# Redesigning a minibinder against ribosomal RNA large subunit methyltransferase H

A histidine sits at the very end of our target's chain, and in the starting model the binder met it backbone to backbone. The target was ribosomal RNA large subunit methyltransferase H from Terriglobales, and the binder was a helical protein of 67 residues. Every structure and binding effect you will meet here was computed, and none was measured.

Target sequence: MTELTLSAIVSKRSRAKSDEFQALTDRYLARAAHYMPAQALNFESEDALSAWIAKAPGRAAAHAILFDPRGKTLTSDEFAHTLGRLRDDGAQRIVFAIGPADGWSDQARTRAAALVSFGRITLPHELARVVAAEQIYRALTILAGHPYHLGH

Starting binder: SEYTEEEQAAFVKAAQKQIKELRKRAAKHKGHKGLLKQILRVMEVVASGSRELYNALKRIAEKLLAQ

The binder's second and third helices lay against the target, and the loop joining them reached the target's E134 and R138. Each mutant of the binder was made from the best design so far, the incumbent, and compared with it.

## L35→V + E52→L

With L35→V + E52→L, predicted affinity was about unchanged, and the incumbent stayed. The binder docked differently, however. V35 kept the contact with target F21 and added E20, while L52 traded target Y28 and a salt bridge with R31 for T75, F118 and Q135. New packing may have offset the lost charge pair.

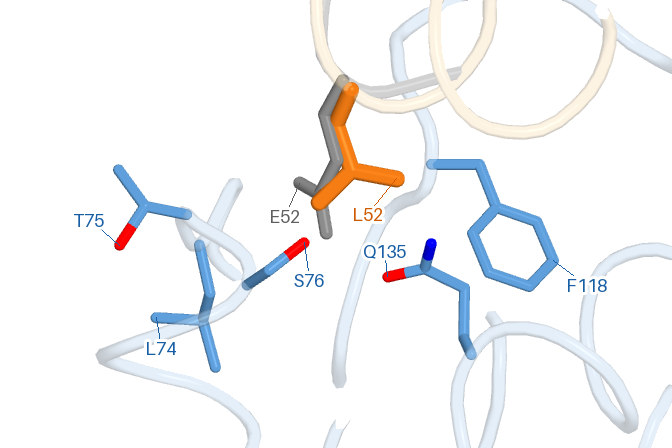
E52→L with target T75, F118 and Q135; in the close-ups, old side chains are gray, new ones orange and target residues blue. Only one of the repeated predictions is pictured each time, with dashes for its possible hydrogen bonds; the text follows the consensus of the predictions, so the two can differ.

## Q38→E

Q38→E was predicted to be harmful and was dropped. Glutamine and glutamate both rested on target P124 from the second helix, so the contacts did not explain it. Perhaps a charge was harder to shield from water there than a neutral amide.

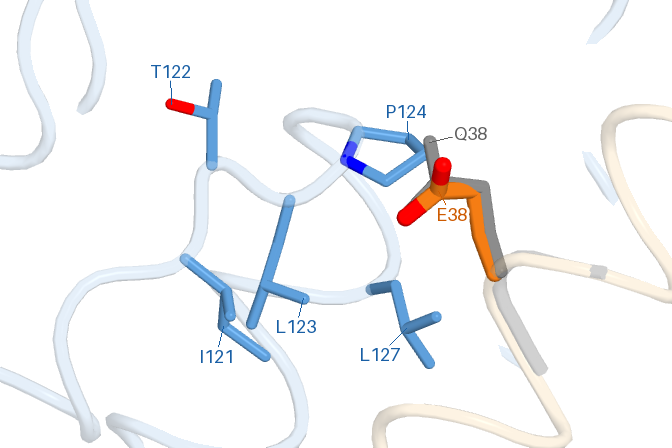
Q38→E with target L123 and P124.

## L35→F + L53→I + I60→A

L35→F + L53→I + I60→A was expected to be a much weaker binder, with no reliable docking. Binder L35 and I60 had flanked target F21, and L53, in the third helix, had lain on target V131 and E134. Three hydrophobic side chains changed shape together, so I cannot blame any one.

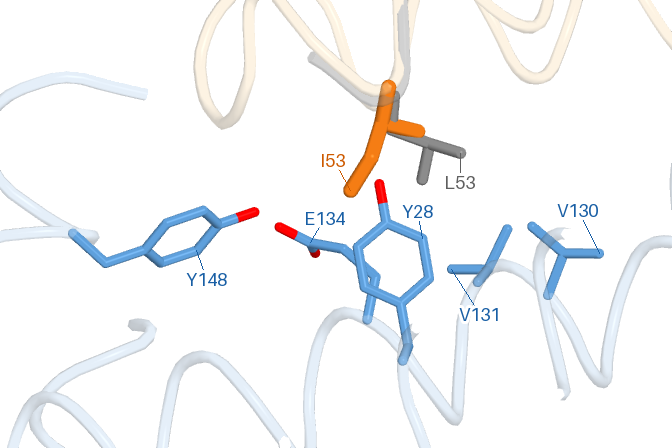
L53→I with target Y28, V131 and E134.

## Q38→W + V42→E

Predicted affinity decreased sharply with Q38→W + V42→E, and the binder could not be placed with confidence. Its V42 had nestled against target L123 and L127, an unpromising home for a charge, though tryptophan might also have crowded target P124.

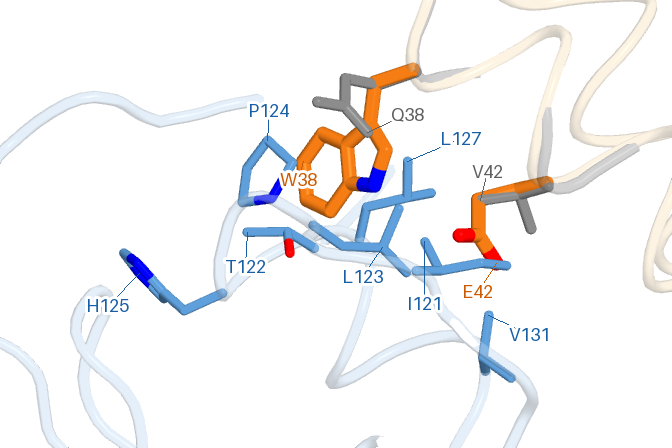
Q38→W + V42→E with target L123, P124 and L127.

## L53→M + K63→T

L53→M + K63→T was predicted to be very harmful. M53 actually reached further than leucine, adding target Y28 and V130. But T63 gave up the third helix's salt bridge with target E20, binder E2 and Y3 let go of the target's tail, and binder S50 lost its hydrogen bond to R138. Local gains apparently could not cover these losses.

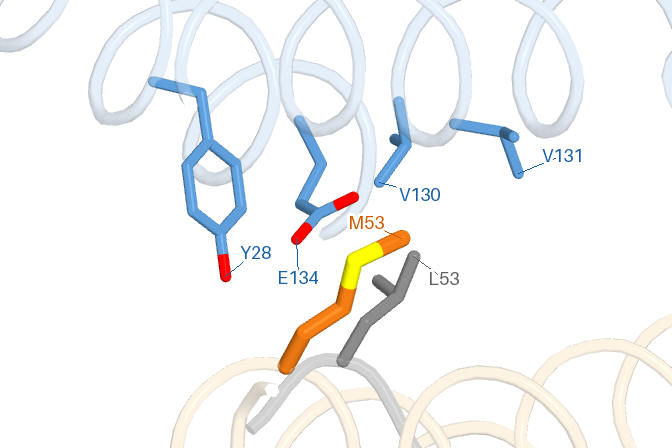
L53→M with target Y28, V130, V131 and E134.

## L53→E

L53→E alone caused a large decrease in predicted affinity and left the docking uncertain. Consider where the leucine had been: against the target's nonpolar V131 and acidic E134. Glutamate would plausibly suit neither.

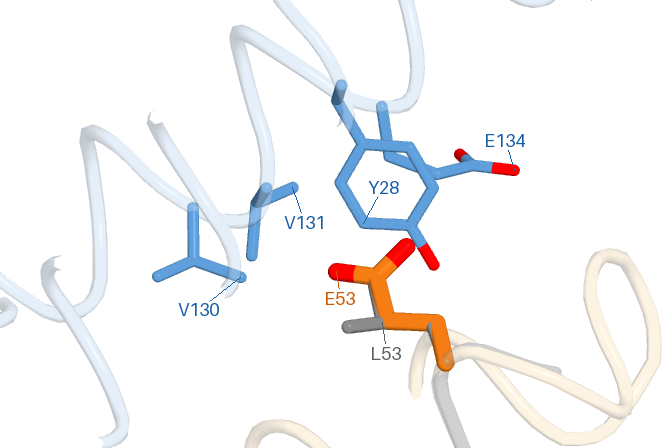
L53→E with target V131 and E134.

## E2→H

E2→H was predicted to be harmless, but no improvement, and was not kept. Either residue leaned on target L150 from the binder's N-terminal loop, suggesting that the acid mattered little. Elsewhere, binder L57 came to rest on target F21.

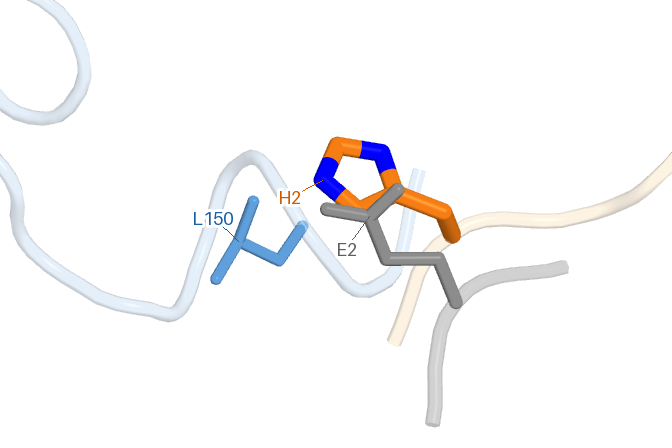
E2→H with target L150.

## S50→D

S50→D was expected to bind far more weakly, and no dependable complex emerged. From the connecting loop, serine had hydrogen bonded to both E134 and R138 of the target. A hydroxyl can donate and accept; aspartate might please the arginine, but would probably repel the glutamate.

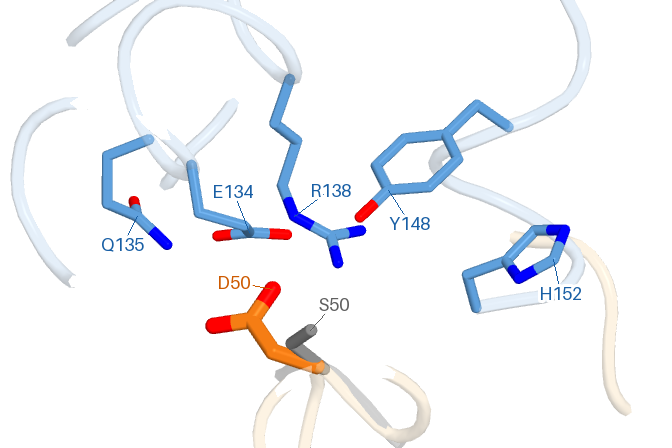
S50→D with target E134 and R138.

## G34→I + Q38→E + G49→K

For G34→I + Q38→E + G49→K, predicted affinity decreased steeply and the placement was unreliable. Binder G34, in the second helix, had had no lasting contact, while G49 had bonded to target R138 through its backbone. The unfavorable Q38→E was included, so we learned little about the other two.

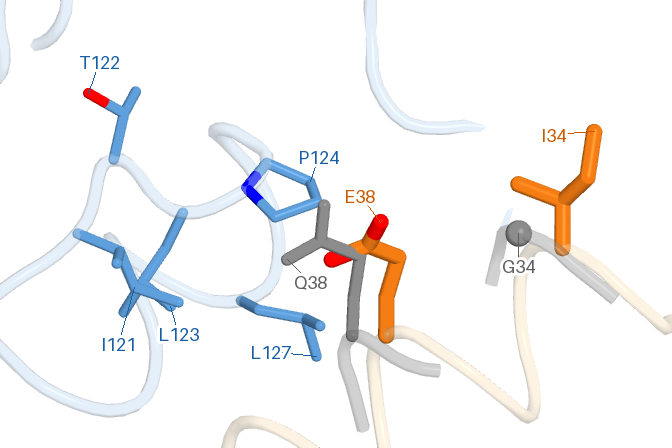
Q38→E + G34→I with target L123, P124 and L127.

## V45→A + E52→K + I60→A

V45→A + E52→K + I60→A was also predicted to be very harmful, without a trustworthy docking. The alanines trimmed side chains that had covered target I121, E20 and F21, and lysine put a positive charge where an acid had paired with target R31. Any of these could have contributed.

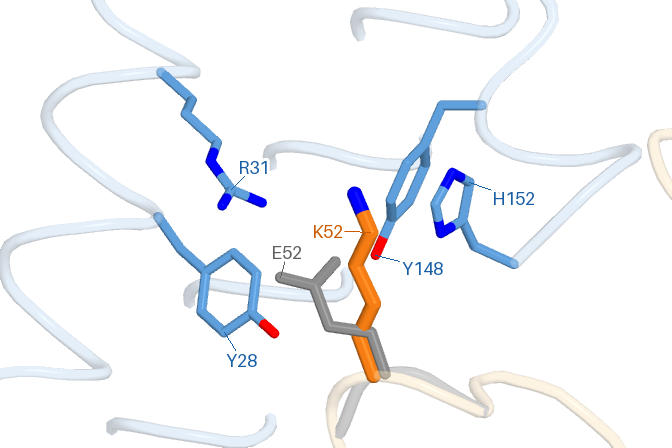
E52→K with target Y28 and R31.

## R51→H + L53→R + L57→M

A much weaker binder was expected from R51→H + L53→R + L57→M, which found no convincing position. Binder R51 had held the target's terminal H152 through backbone alone, and L57 had only grazed target F21 and L127. I suspect the charge at 53, beside target V131, but it was not tested separately.

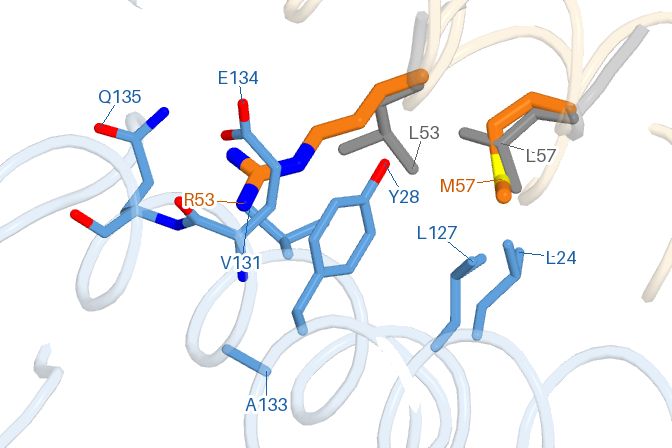
L53→R + L57→M with target L127, V131 and E134.

## E2→Y + Y3→T + E52→I

Predicted affinity decreased with E2→Y + Y3→T + E52→I, and the incumbent stood. The binder's N-terminal residues released target L150 and G151, and I52 left Y28 and R31 for F118. As with L52, a mutant lacking the acid docked differently, hinting that the salt bridge helped set the orientation.

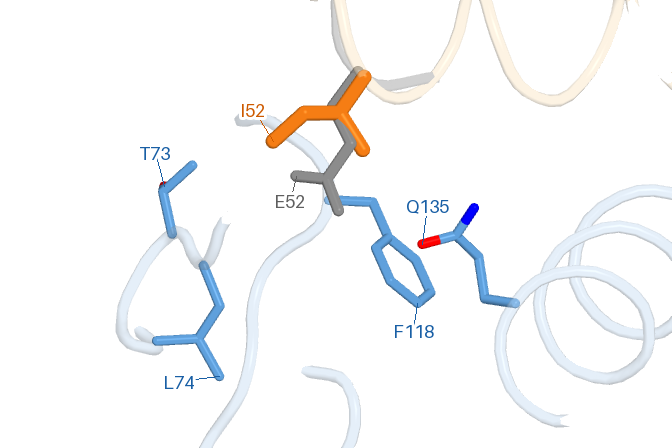
E52→I with target L74, F118 and Q135.

## I39→E

I39→E left predicted affinity about level and was not adopted. Glutamate still touched target F21 from the second helix, and binder Y3 gained a hydrogen bond to the backbone of target G151. Presumably the side chain's carbons did the packing while its charge stayed in water.

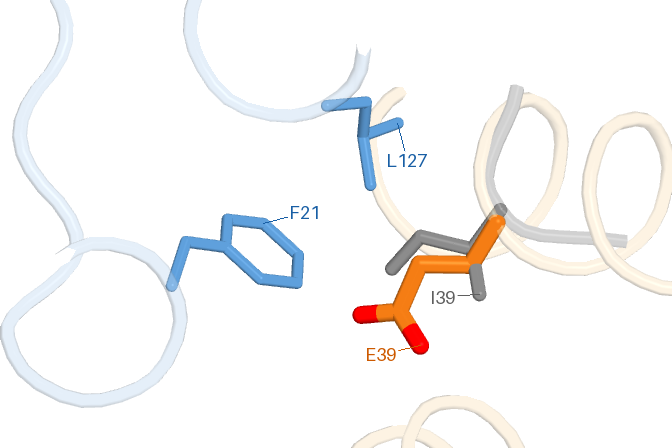
I39→E with target F21 and L127.

## G49→R

G49→R was expected to be a stronger binder, and it became the incumbent. The loop kept its backbone bond to target R138. Where glycine had offered no side chain, arginine lay along target F118 and hydrogen bonded to Q135 and the backbone of L74. Its long stem and polar tip seemed well matched to that mixed surface.

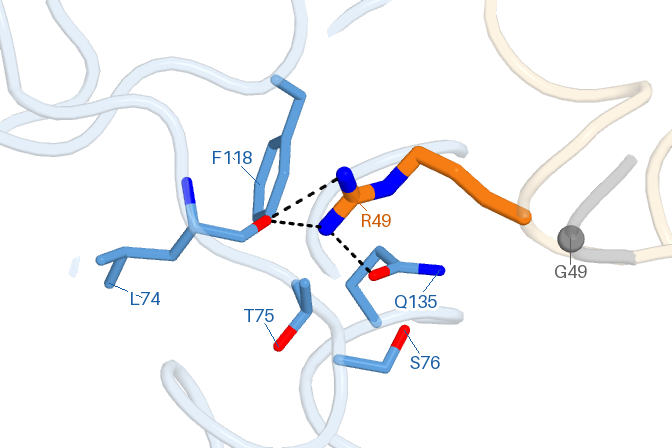
G49→R with target L74, F118 and Q135.

## E2→L + V45→L

Predicted affinity increased again with E2→L + V45→L, and both joined R49 in the incumbent. The contacts gave no clear reason. Binder E2 had by then lost steady contact, and L2 merely brushed target P147 and L150. L45 only skimmed target F118, whereas valine had packed against F118 and I121. Binder S50 swapped target R138 for Y148, and R49 lost its bonds to L74 and Q135.

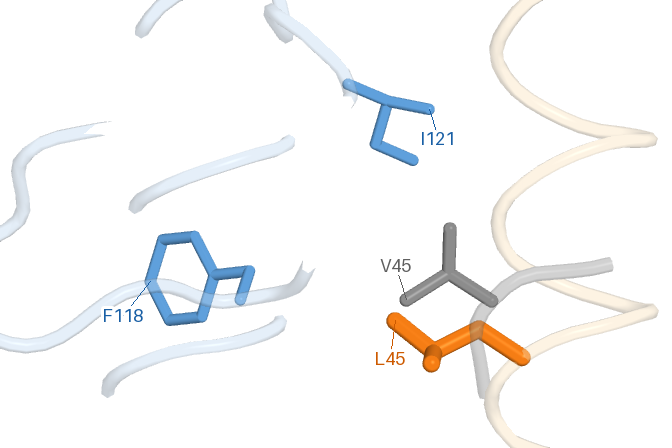
V45→L with target F118 and I121.

## Q38→E

On this new background, Q38→E was predicted to be very harmful and was again discarded. The contact with target P124 persisted, so the cause remained unclear, but the neutral amide had now been favored twice.

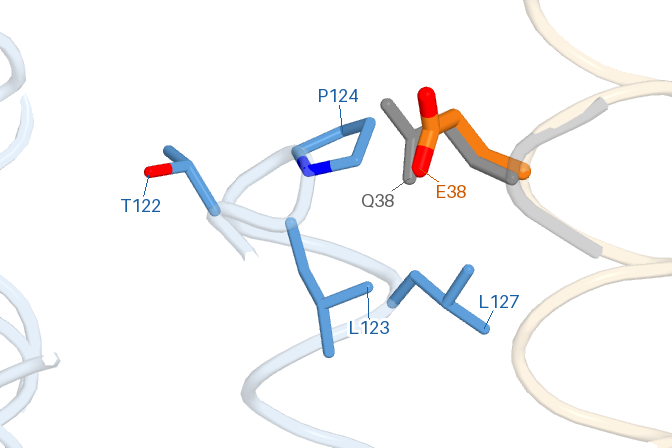
Q38→E with target T122, L123 and P124.

## K30→P + E52→D + Q67→E

K30→P + E52→D + Q67→E was predicted to be helpful, and all three were kept. Binder loop positions 30 and 67 had no stable target contact before or after. D52 preserved glutamate's hydrogen bond to target Y28 and salt bridge with R31, adding packing on Y148 and a backbone bond with H152. Binder R49 regained its lost bonds and V46 met target V131, although S50 released Y148. The shorter acid may have drawn the partners closer, but no mutant isolated it.

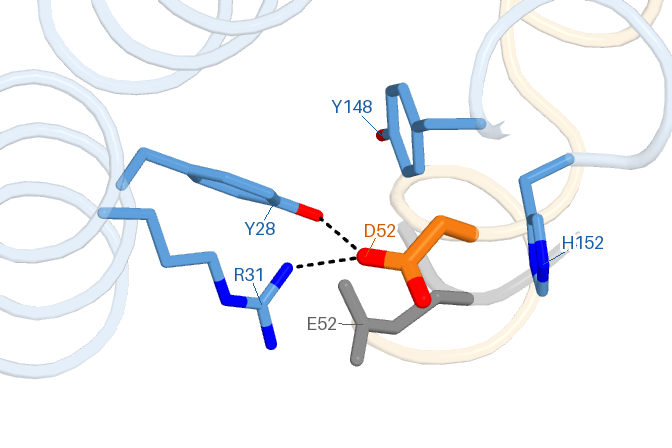
E52→D with target Y28, R31, Y148 and H152.

## What this target wants

That mutant was the best overall, carrying E2→L + K30→P + V45→L + G49→R + E52→D + Q67→E. It was expected to be a much stronger binder than the start, and its interface was modelled with confidence.

Final binder: SLYTEEEQAAFVKAAQKQIKELRKRAAKHPGHKGLLKQILRVMELVASRSRDLYNALKRIAEKLLAE

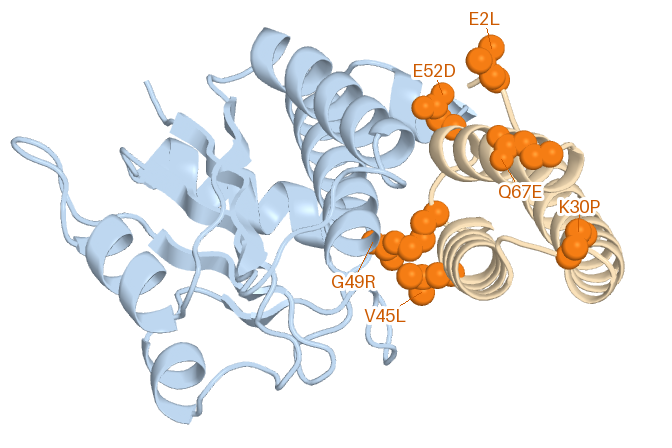
The final complex, with the target pale blue, the binder pale orange and side chains that differ from the start as orange spheres.

So what did the predictions favor? At the binder's connecting loop, they favored precise polar chemistry: arginine at 49 reaching target L74 and Q135, serine at 50 between target E134 and R138, and an acid at 52 facing target Y28 and R31, with the neighboring backbone holding H152.

Along the helices, they favored leucine at 53 against target V131 and a neutral glutamine at 38 on P124. The best design also kept hydrophobic V42 on target L123 and L127, L35 and I60 around target F21, and K63 paired with target E20, though these binder positions were changed only in combinations.

Binder positions 2 and 39 looked tolerant. The clearest things to avoid, by these predictions, were acids at 38, 50 and 53, each harmful on its own.